The target is the MPN domain of CT0611, a UPF0758 family protein from Chlorobaculum tepidum. The site in question brings together the two ends of the domain with nearby loops, strands and helices, and it mixes charged and hydrophobic side chains.

Target sequence: KVKGARDVFEYMKGRIPDETKEHLFVLFLSTKNQILRHETITIGTLTASLIHPREIFKAAIRESAHSIILVHNHPSGDVQPSNADKQVTSILKKAGDLLQIELLDHVIVGNNDWFSFRDHALL

The binder is an antibody Fv, with residues numbered sequentially along each chain.

Starting design: VH: QVQLVQSGAEVKKPGASVKVSCKASGYTFDNYAMHWVRQAPGQGLEWMGRINLSDGTTKYAPRLQDRVTMTRDTSTSTVYMELSSLRSEDTAVYYCARSGSHSPLGYWGQGTTVTVSS VL: DVVMTQSPLSLPVTLGQPASISCKSSQSFLEGYSGNDVHWFQQRPGQSPRRLIYKVSNRDSGVPDRFSGSGSGTDFTLKISRVEAEDVGVYYCMQAVKLPYTFGQGTRLEIK

Folding the sequences together gives this model.
Amino acid sequence: KVKGARDVFEYMKGRIPDETKEHLFVLFLSTKNQILRHETITIGTLTASLIHPREIFKAAIRESAHSIILVHNHPSGDVQPSNADKQVTSILKKAGDLLQIELLDHVIVGNNDWFSFRDHALL
Amino acid sequence: QVQLVQSGAEVKKPGASVKVSCKASGYTFDNYAMHWVRQAPGQGLEWMGRINLSDGTTKYAPRLQDRVTMTRDTSTSTVYMELSSLRSEDTAVYYCARSGSHSPLGYWGQGTTVTVSS
Amino acid sequence: DVVMTQSPLSLPVTLGQPASISCKSSQSFLEGYSGNDVHWFQQRPGQSPRRLIYKVSNRDSGVPDRFSGSGSGTDFTLKISRVEAEDVGVYYCMQAVKLPYTFGQGTRLEIK
């Protein structure tokens, strides 16, 4: 069960195959905020043009997810969001609201810290 | 070092509007939200709303939503709160506050006194 | 709106003695994402509020370790293990779990 961004950060420990590369993941959640599964969306520098809401929400529907959380790493360890991170979050928030599969958070993970879009009121 | 510097005190008559500014420095402006909180004399704190500084979207307290407007100017790193149709009960100190690490309202401005009197 | 109810509202304390402030929410925060979004602020006379504790139990940078927070669900507590003269002021809890964010009424701490 995920109760906040710290739990997301802890869940991702040991689950990023090559920490020298940027990975974007989606976590699919049950109605009780249990992680059903995670899925890698992209590997490499994140840009808004590489994000396809259709594919993400197709997977979410297939998993019967009640909600989703986005997670990605910054290989540098700096957890501050880029403009691309903000754009991706905005796009997927709007798509989730329309489909009623809520984007609960977007968590950027670094070496020993994280940045939560929800905690910064950017969601 | 995060700093939030607010505009000076205002005296207004009922029915007027007031616009308070909050200039931010020491951090990446649009990675955060800005909140506004007010405090009437001798009273507690009331959250008024917040603005997402990245995209300009807002959430307002329902009691105020038809009278409050929050905006930002990214080029000057400044946030504005405008309260219209002022009443005597709007007399208060108005604070801007930015989210801190992992939580809201971590950094506060010095406050702006707004006095509404006939 | 979630109502946050503080007790006591007035708290006279002898220097060096412990103090405890209770904050109760009108709704339980046990379920859901970020249900621990309850925070404590101190406002010294004539000053802006200052956050002391975020997310129930985490002290902000520069806050003395005599301050601690705890709680869950509906019941939250701020404790000061040994009150000092500089602790005089009004203490507020706040929830950020549900919009609108709401504060407790405040607890005035005074040295008797």
């Amino acid at each position: 069960k995920v109760k906040g961004a710290r739990d997301v950060f802890e869940y991702m420990k040991g689950r990023i195959p090559d920490e020298t590369k940027e990975h974007l993941f989606v976590l699919f959640l049950s109605t009780k905020n249990q992680i059903l599964r995670h899925e890698t969306i992209t590997i490499g520098t994140l840009t808004a043009s590489l994000i396809h809401p259709r594919e993400i929400f197709k997977a979410a529907i297939r998993e019967s997810a009640h909600s989703i959380i986005l997670v990605h790493n910054h290989p540098s360890g700096d957890v501050q969001p880029s403009n691309a991170d903000k754009q991706v979050t905005s796009i997927l928030k709007k798509a989730g609201d329309l489909l009623q599969i809520e984007l609960l958070d977007h968590v950027i993970v670094g070496n020993n810290d994280w940045f939560s879009f929800r905690d910064h009121a950017l969601l | 070092q995060v700093q939030l510097v607010q505009s000076g005190a205002e005296v207004k008559k009922p029915g007027a509007s007031v616009k308070v500014s909050c200039k931010a420095s020491g951090y990446t402006f649009d990675n955060y939200a800005m909140h506004w909180v007010r405090q009437a004399p001798g009273q507690g704190l009331e959250w008024m709303g917040r603005i997402n500084l990245s995209d300009g979207t807002t959430k307002y307290a329902p009691r105020l939503q038809d009278r409050v407007t929050m905006t930002r100017d990214t080029s000057t790193s400044t946030v504005y709160m405008e309260l219209s149709s002022l009443r005597s009960e709007d007399t208060a100190v108005y604070y801007c506050a930015r989210s801190g690490s992992h939580s809201p309202l971590g950094y506060w401005g010095q406050g702006t006194t707004v006095t509404v009197s006939s | 709106d979630v109502v946050m109810t503080q007790s006591p509202l007035s708290l006279p304390v002898t220097l060096g003695q412990p103090a405890s402030i209770s904050c109760k929410s009108s709704q339980s925060f046990l379920e859901g994402y970020s249900g621990n979004d309850v925070h404590w602020f101190q406002q010294r006379p004539g000053q802006s509020p200052r956050r002391l504790i975020y997310k129930v139990s985490n002290r902000d940078s520069g806050v003395p370790d005599r301050f601690s927070g705890s709680g869950s669900g509906t019941d939250f507590t701020l404790k000061i293990s040994r009150v000092e003269a500089e602790d005089v002021g009004v203490y507020y809890c706040m929830q950020a779990v549900k919009l609108p964010y709401t504060f407790g009424q405040g607890t005035r701490l005074e040295i008797k």

Each candidate is made from the best design so far, called the baseline, and compared with it. All structures and changes in binding described here are computed, not measured.

## Candidate 1: heavy-chain D55I

Computationally, the binder carrying heavy-chain D55I binds comparably to the baseline. The aspartate in CDR-H2 has no steady contact with the target, and isoleucine only grazes target Ser90, probably too little to matter. The starting design stays.

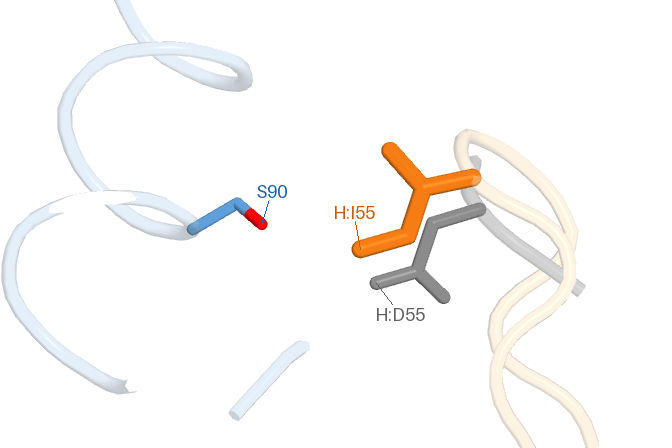
Heavy-chain D55I near target Ser90, with the old side chain in gray, the new one in orange and the target in blue. Each close-up shows one of several predicted models, with close polar atoms joined by dashes; some don't hold up in repeat predictions, and the text doesn't count them.

## Candidate 2: heavy-chain S101P

Predicted binding after heavy-chain S101P improves, making this the new baseline. Neither residue holds a contact with the target from this CDR-H3 position. Nearby, heavy-chain Ser99 settles against target His120, while light-chain Asp37 loses its salt bridge to target Arg118. Proline restricts the backbone, so it may help by steadying a useful loop shape.

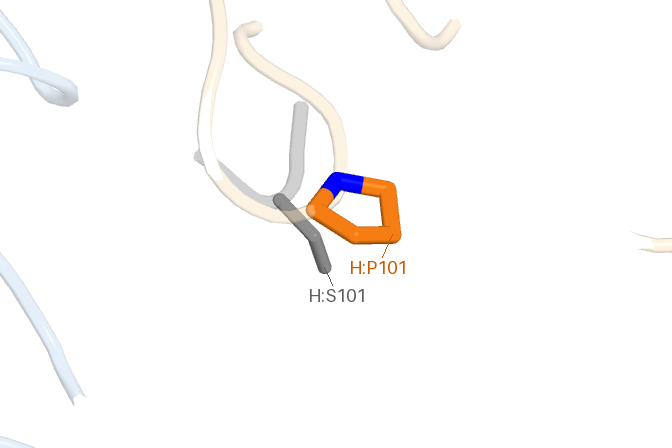
Heavy-chain S101P, with no target residue close enough to show.

## Candidate 3: light-chain K98R

Swapped into the baseline, light-chain K98R leaves modelled binding about the same and is not kept. The mutation preserves a positive charge in CDR-L3, and neither side chain engages the target, which fits the neutral result.

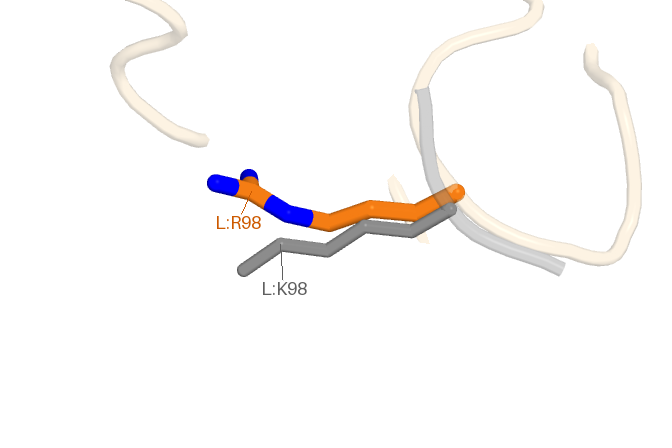
Light-chain K98R, with no target residue near enough to draw.

## Candidate 4: heavy-chain D55I again

The binder bearing heavy-chain D55I, now alongside heavy-chain Pro101, is predicted to stick about as well as the baseline. Isoleucine again just brushes target Ser90, where aspartate had no partner. Heavy-chain Ser99 gains a hydrogen bond to the backbone of target His120 without evident benefit, and the baseline stands.

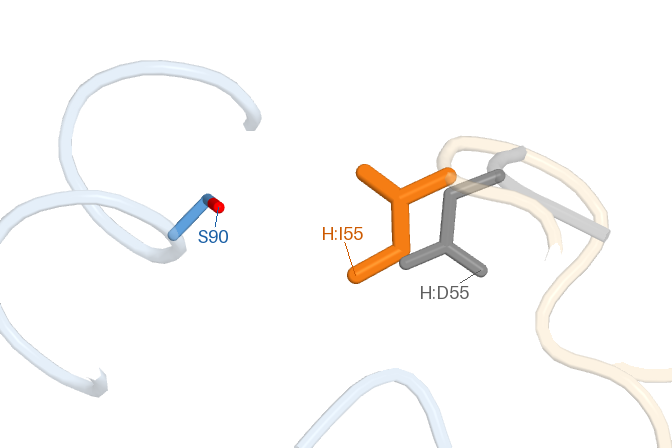
Heavy-chain D55I beside target Ser90.

## Candidate 5: heavy-chain N52M

With heavy-chain N52M in place, computed binding is far weaker than for the baseline. The CDR-H2 asparagine rests against target Leu122, whereas methionine lies against Ala121. Heavy-chain Arg50 loses its own packing with that alanine, and heavy-chain Asp30 loses its salt bridge to target Lys86. The longer, nonpolar side chain may disturb how the heavy chain sits on the target's C-terminal tail.

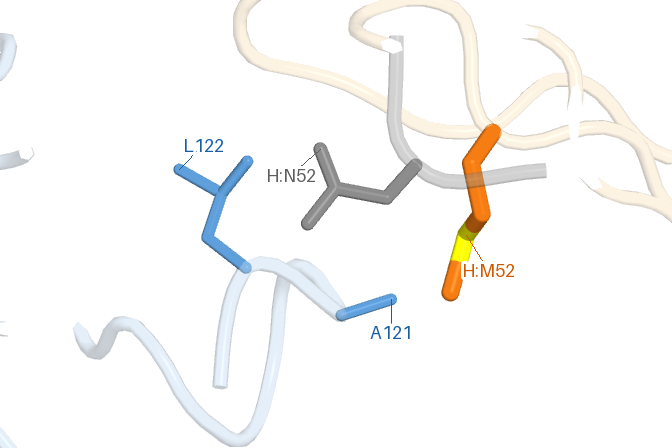
Heavy-chain N52M with target Ala121 and Leu122.

## Candidate 6: mutations in both chains

Carrying heavy-chain D55I + P104T and light-chain G35D + L99P, the design is expected to bind more strongly, and all four mutations enter the baseline.

Their direct contacts hardly change. Heavy-chain position 55 and light-chain position 99, in CDR-L3, have no lasting partner. Heavy-chain position 104 in CDR-H3 still skims target Asp119, and light-chain position 35 in CDR-L1 still skims target Lys3. Elsewhere, light-chain Ser34 and Asn58 gain hydrogen bonds to target Asp119 and Arg6, respectively. An aspartate near a lysine could help, as could altered loop shapes, but no single mutation can take the credit.

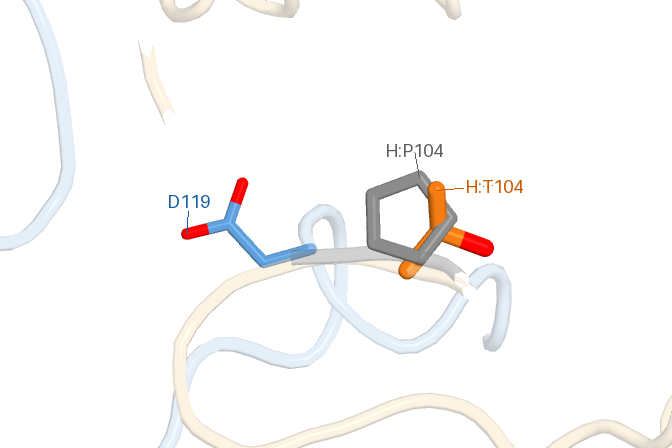
Heavy-chain P104T next to target Asp119.

## Candidate 7: heavy-chain H102V

In the computed comparison, heavy-chain H102V binds far worse than the baseline. This CDR-H3 histidine hydrogen-bonds to target Asp113 and leans on Trp114. Valine does neither, making a backbone hydrogen bond to target His120 instead, and heavy-chain Tyr32 comes away from target Phe115. Lost contacts need not be the cause: valine branches close to the backbone and may push the loop into a less suitable shape.

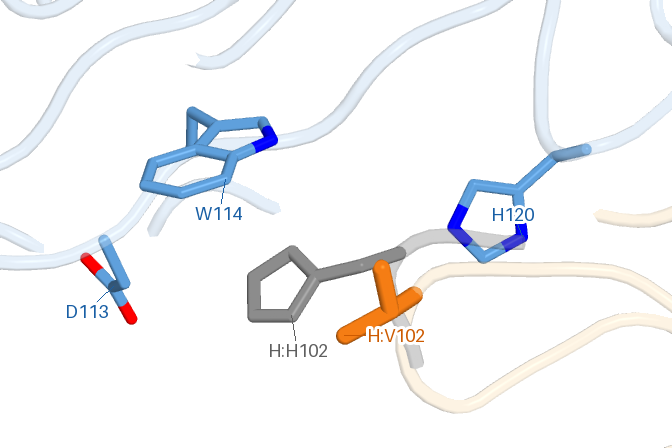
Heavy-chain H102V among target Asp113, Trp114 and His120.

## Candidate 8: light-chain S34G

After light-chain S34G, predicted binding improves, and the mutation joins the baseline. Glycine keeps this CDR-L1 position's backbone-to-backbone hydrogen bond with target Lys3 but gives up serine's bond to target Asp119. Meanwhile, light-chain Asp37 regains its salt bridge with target Arg118, and light-chain Glu31 adds a backbone hydrogen bond to target Asn33. Dropping the side chain plausibly lets the surrounding loop settle into a better fit.

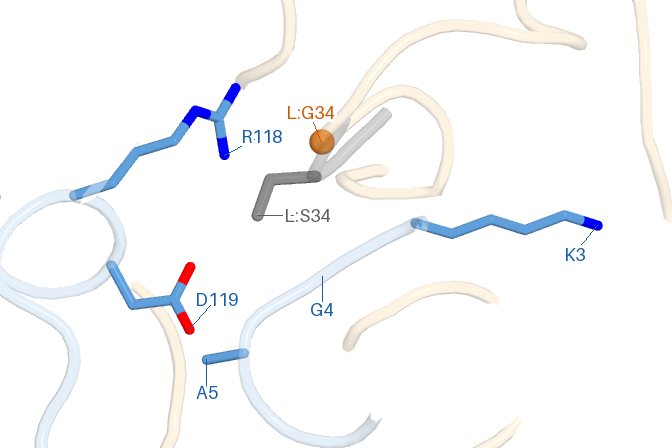
Light-chain S34G with target Lys3, Gly4, Ala5, Arg118 and Asp119.

## Candidate 9: heavy-chain A33T

Introduced into the baseline, heavy-chain A33T impairs modelled binding. Alanine in CDR-H1 sits against target Ala121. Threonine keeps that contact and adds hydrogen bonds to the backbone of target His120 and Ala121. However, heavy-chain Asp30 loses its salt bridge to target Lys86, and heavy-chain Asn52 stops packing against target Leu122. The extra bulk seems to cost the neighbors more than the new bonds return.

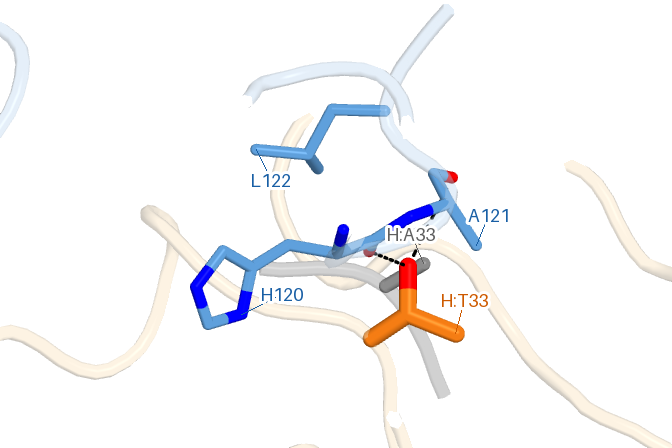
Heavy-chain A33T beside target His120, Ala121 and Leu122.

## Candidate 10: mutations in CDR-H3 and CDR-L1

The binder bearing heavy-chain T104P and light-chain G32N + G34A + D35G is predicted to stick worse than the baseline. Light-chain Ala34 retains the backbone bond to target Lys3 and adds packing against Arg118, while the other three positions touch the target only lightly, before and after. Across the interface, heavy-chain Asp30, Asn31 and Tyr32 each lose a hydrogen bond. Two mutations undo part of candidate 6 and two replace flexible glycines, so the cause cannot be isolated.

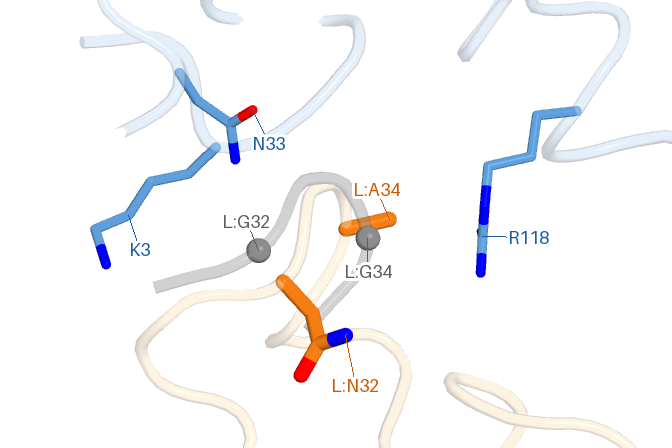
Light-chain G32N + G34A near target Lys3, Asn33 and Arg118.

## Candidate 11: heavy-chain R50I

With heavy-chain R50I in place, computed binding is weaker than for the baseline. The CDR-H2 arginine grazes target Ala121 and Leu123, while isoleucine reaches only Ala121. Heavy-chain Asn52 also loses its packing with target Leu122, suggesting that arginine supports the local arrangement despite its own faint contacts.

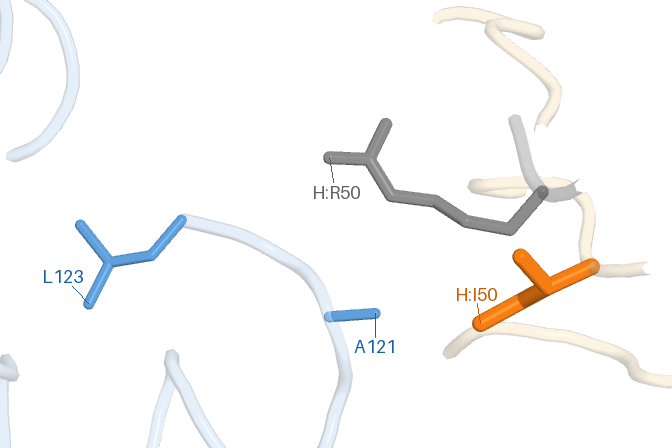
Heavy-chain R50I with target Ala121 and Leu123.

## Candidate 12: mutations along CDR-L1

Carrying light-chain Y33D + G34W + N36S + D37S, the design is expected to be a weaker binder than the baseline. Light-chain Tyr33 nestles among target Val2, Lys3, Gly4, Ile69, Leu104, Asp105 and Arg118, hydrogen-bonding to Asp105 and the backbone of Ala5. Its replacement, aspartate, pairs with target Lys1 instead.

The new tryptophan takes over much of the tyrosine's packing, but not its hydrogen bonds. The serines give up a faint contact with target Lys3 and the salt bridge to Arg118. Refilling the pocket with another ring appears insufficient, though these mutations cannot be judged separately.

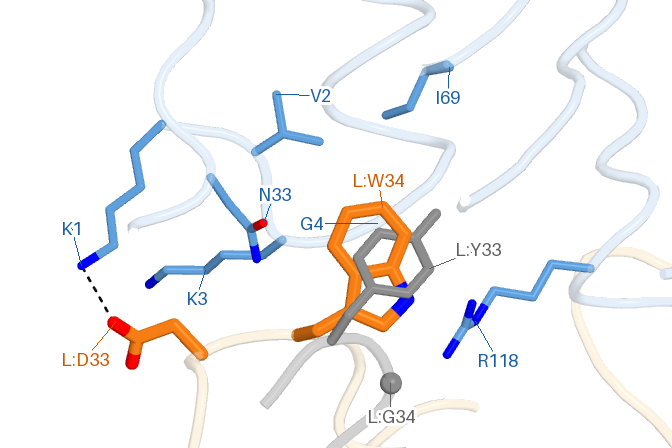
Light-chain Y33D + G34W, with the old binder laid onto the new pose, near target Lys1, Val2, Lys3, Gly4, Ile69 and Arg118.

## Candidate 13: heavy-chain H102G

Computationally, the binder carrying heavy-chain H102G is on a par with the baseline, which stays. Glycine gives up histidine's contacts with target Asp113 and Trp114 and only brushes Asp119, while heavy-chain Arg50 gains a hydrogen bond to the backbone of target Leu123. The histidine's contacts thus look dispensable, pointing to valine's shape as the likelier problem in candidate 7.

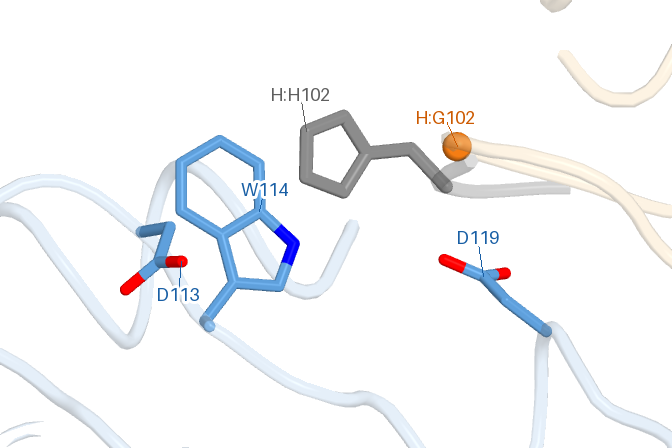
Heavy-chain H102G with target Asp113, Trp114 and Asp119.

## Candidate 14: heavy-chain N31R

Predicted binding after heavy-chain N31R is reduced. The CDR-H1 asparagine hydrogen-bonds to target Gln80, Lys86 and the backbone of Pro81, and also rests on that proline. Arginine preserves only the proline contacts and brings a positive charge close to target Lys86. Lost hydrogen bonds and repulsion probably both contribute.

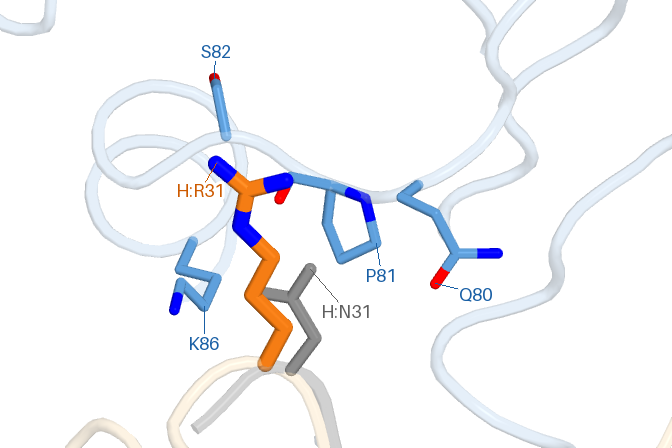
Heavy-chain N31R among target Gln80, Pro81, Ser82 and Lys86.

## Candidate 15: light-chain K55H

Swapped into the baseline, light-chain K55H probably impairs modelled binding. The CDR-L2 lysine forms a salt bridge with target Asp119, although it also lies near the like-charged Arg118. Histidine, shorter and mostly neutral, scarcely reaches the aspartate. The bridge may be worth more than relief from the repulsion.

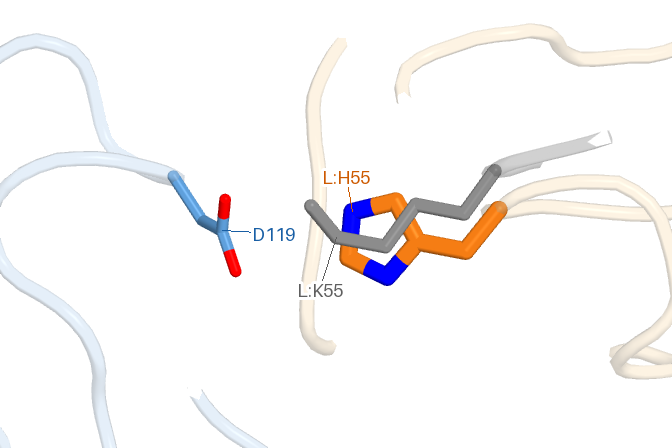
Light-chain K55H next to target Asp119.

## Candidate 16: heavy-chain H102Y

The binder bearing heavy-chain H102Y is predicted to stick about as well as the baseline and is not adopted. Like histidine, tyrosine offers a ring with a polar group: it hydrogen-bonds to target Asp113 and lies against Trp114. Its added packing with the aspartate brings no clear gain, consistent with these contacts contributing little.

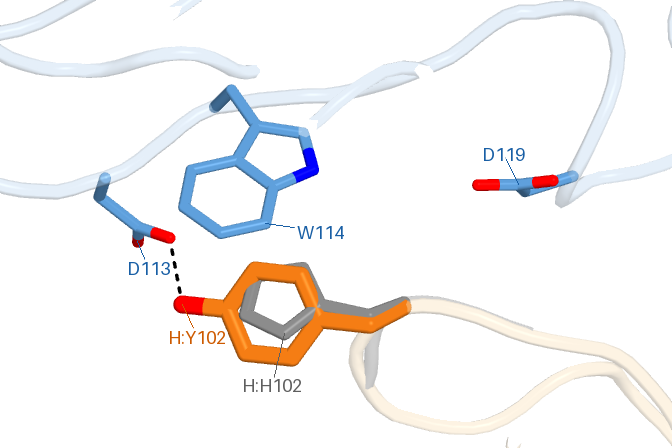
Heavy-chain H102Y with target Asp113, Trp114 and Asp119.

## Candidate 17: heavy-chain H35W

With heavy-chain H35W in place, computed binding is about the same, so the baseline remains. The larger ring in CDR-H1 turns a glancing contact with target Ala121 into real packing. Elsewhere, light-chain Glu31 gains a salt bridge to target Lys3 but loses its bond to Asn33, and heavy-chain Asn31 loses its bond to target Pro81. The gains and losses may simply cancel.

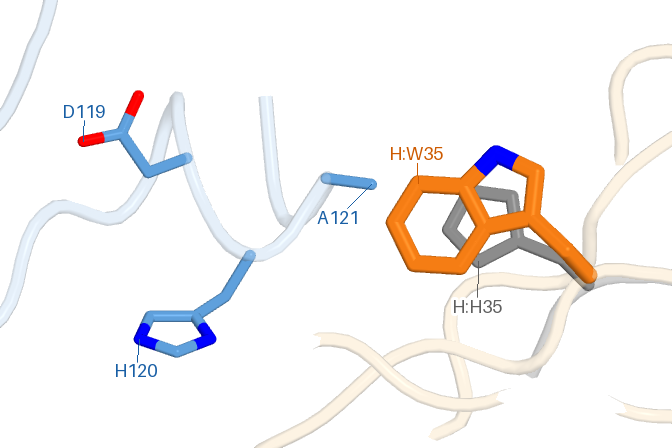
Heavy-chain H35W near target Asp119, His120 and Ala121.

## Candidate 18: light-chain Y33H

Carrying light-chain Y33H, the design is expected to bind more weakly than the baseline. Histidine occupies the tyrosine's pocket, keeps the hydrogen bond to target Asp105 and adds a backbone bond with Val2. However, it loses the bond to target Ala5 and the packing against Lys3 and Arg118, and several heavy-chain contacts also lapse. The pocket seems to suit tyrosine's larger ring and longer reach.

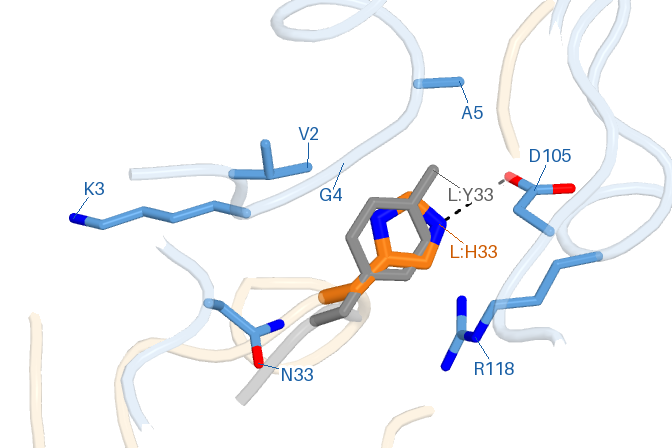
Light-chain Y33H among target Val2, Lys3, Gly4, Ala5, Asp105 and Arg118.

## Candidate 19: heavy-chain A33Y

Computationally, the binder carrying heavy-chain A33Y binds far worse than the baseline. Tyrosine adds contact with target His120 to alanine's contact with Ala121. But heavy-chain Asp30 loses both its salt bridge and its backbone hydrogen bond to target Lys86, and heavy-chain Asn31 loses its bond to target Pro81. As with threonine, a larger residue here appears to pull the rest of CDR-H1 out of position.

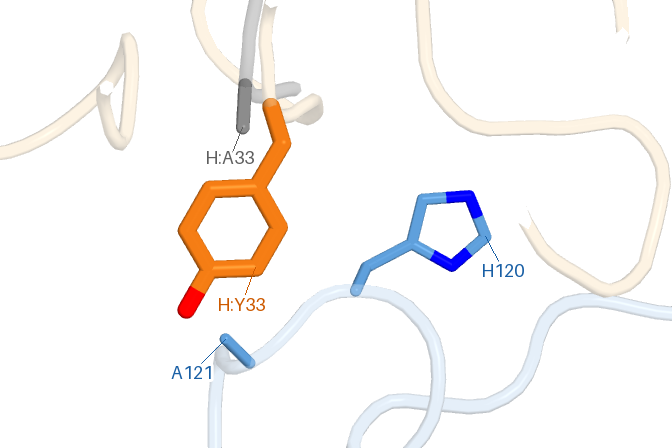
Heavy-chain A33Y beside target His120 and Ala121, with the old binder laid onto the new pose.

## The final design

The best design is candidate 8, which is predicted to bind far better than the start and has a confidently modelled interface. It carries heavy-chain D55I + S101P + P104T and light-chain S34G + G35D + L99P.

Final sequence: VH: QVQLVQSGAEVKKPGASVKVSCKASGYTFDNYAMHWVRQAPGQGLEWMGRINLSIGTTKYAPRLQDRVTMTRDTSTSTVYMELSSLRSEDTAVYYCARSGPHSTLGYWGQGTTVTVSS VL: DVVMTQSPLSLPVTLGQPASISCKSSQSFLEGYGDNDVHWFQQRPGQSPRRLIYKVSNRDSGVPDRFSGSGSGTDFTLKISRVEAEDVGVYYCMQAVKPPYTFGQGTRLEIK

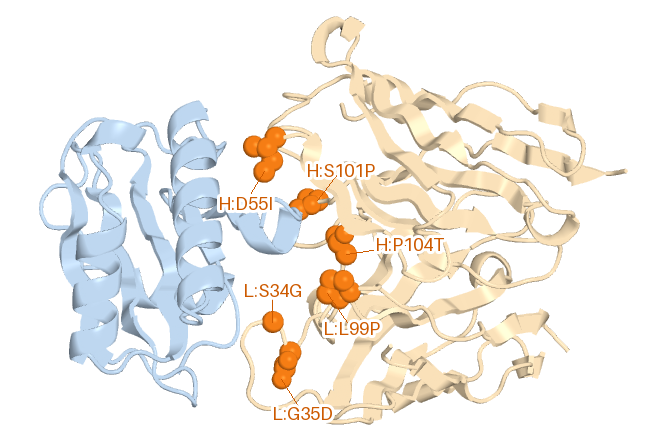
The final complex, with the target in pale blue, the binder in pale orange and side chains that differ from the start as orange spheres.

## What this target wants

On the light chain, the predictions favor tyrosine at position 33, filling the pocket by target Ile69 and Leu104 while hydrogen-bonding to Asp105 and Ala5. Glycine suits light-chain position 34, where the backbone pairs with target Lys3. Light-chain Asp37 and Lys55 supply opposite charges for target Arg118 and Asp119, and the lysine is probably worth keeping.

On the heavy chain, they favor an acidic Asp30 and a small, polar Asn31 facing target Lys86. Heavy-chain Tyr32 and Ser99 hold target His120, while a compact heavy-chain Ala33 and Asn52, apparently supported by Arg50, meet target Ala121 and Leu122. Heavy-chain position 102 accepts histidine, tyrosine or glycine.

The predictions argue against bulk at heavy-chain positions 33 and 52, arginine at 31, isoleucine at 50 and valine at 102, and against shrinking light-chain Tyr33. None of the retained mutations adds a firm side-chain contact of its own, so the predicted gains seem to come from tuning the loops around the existing contacts.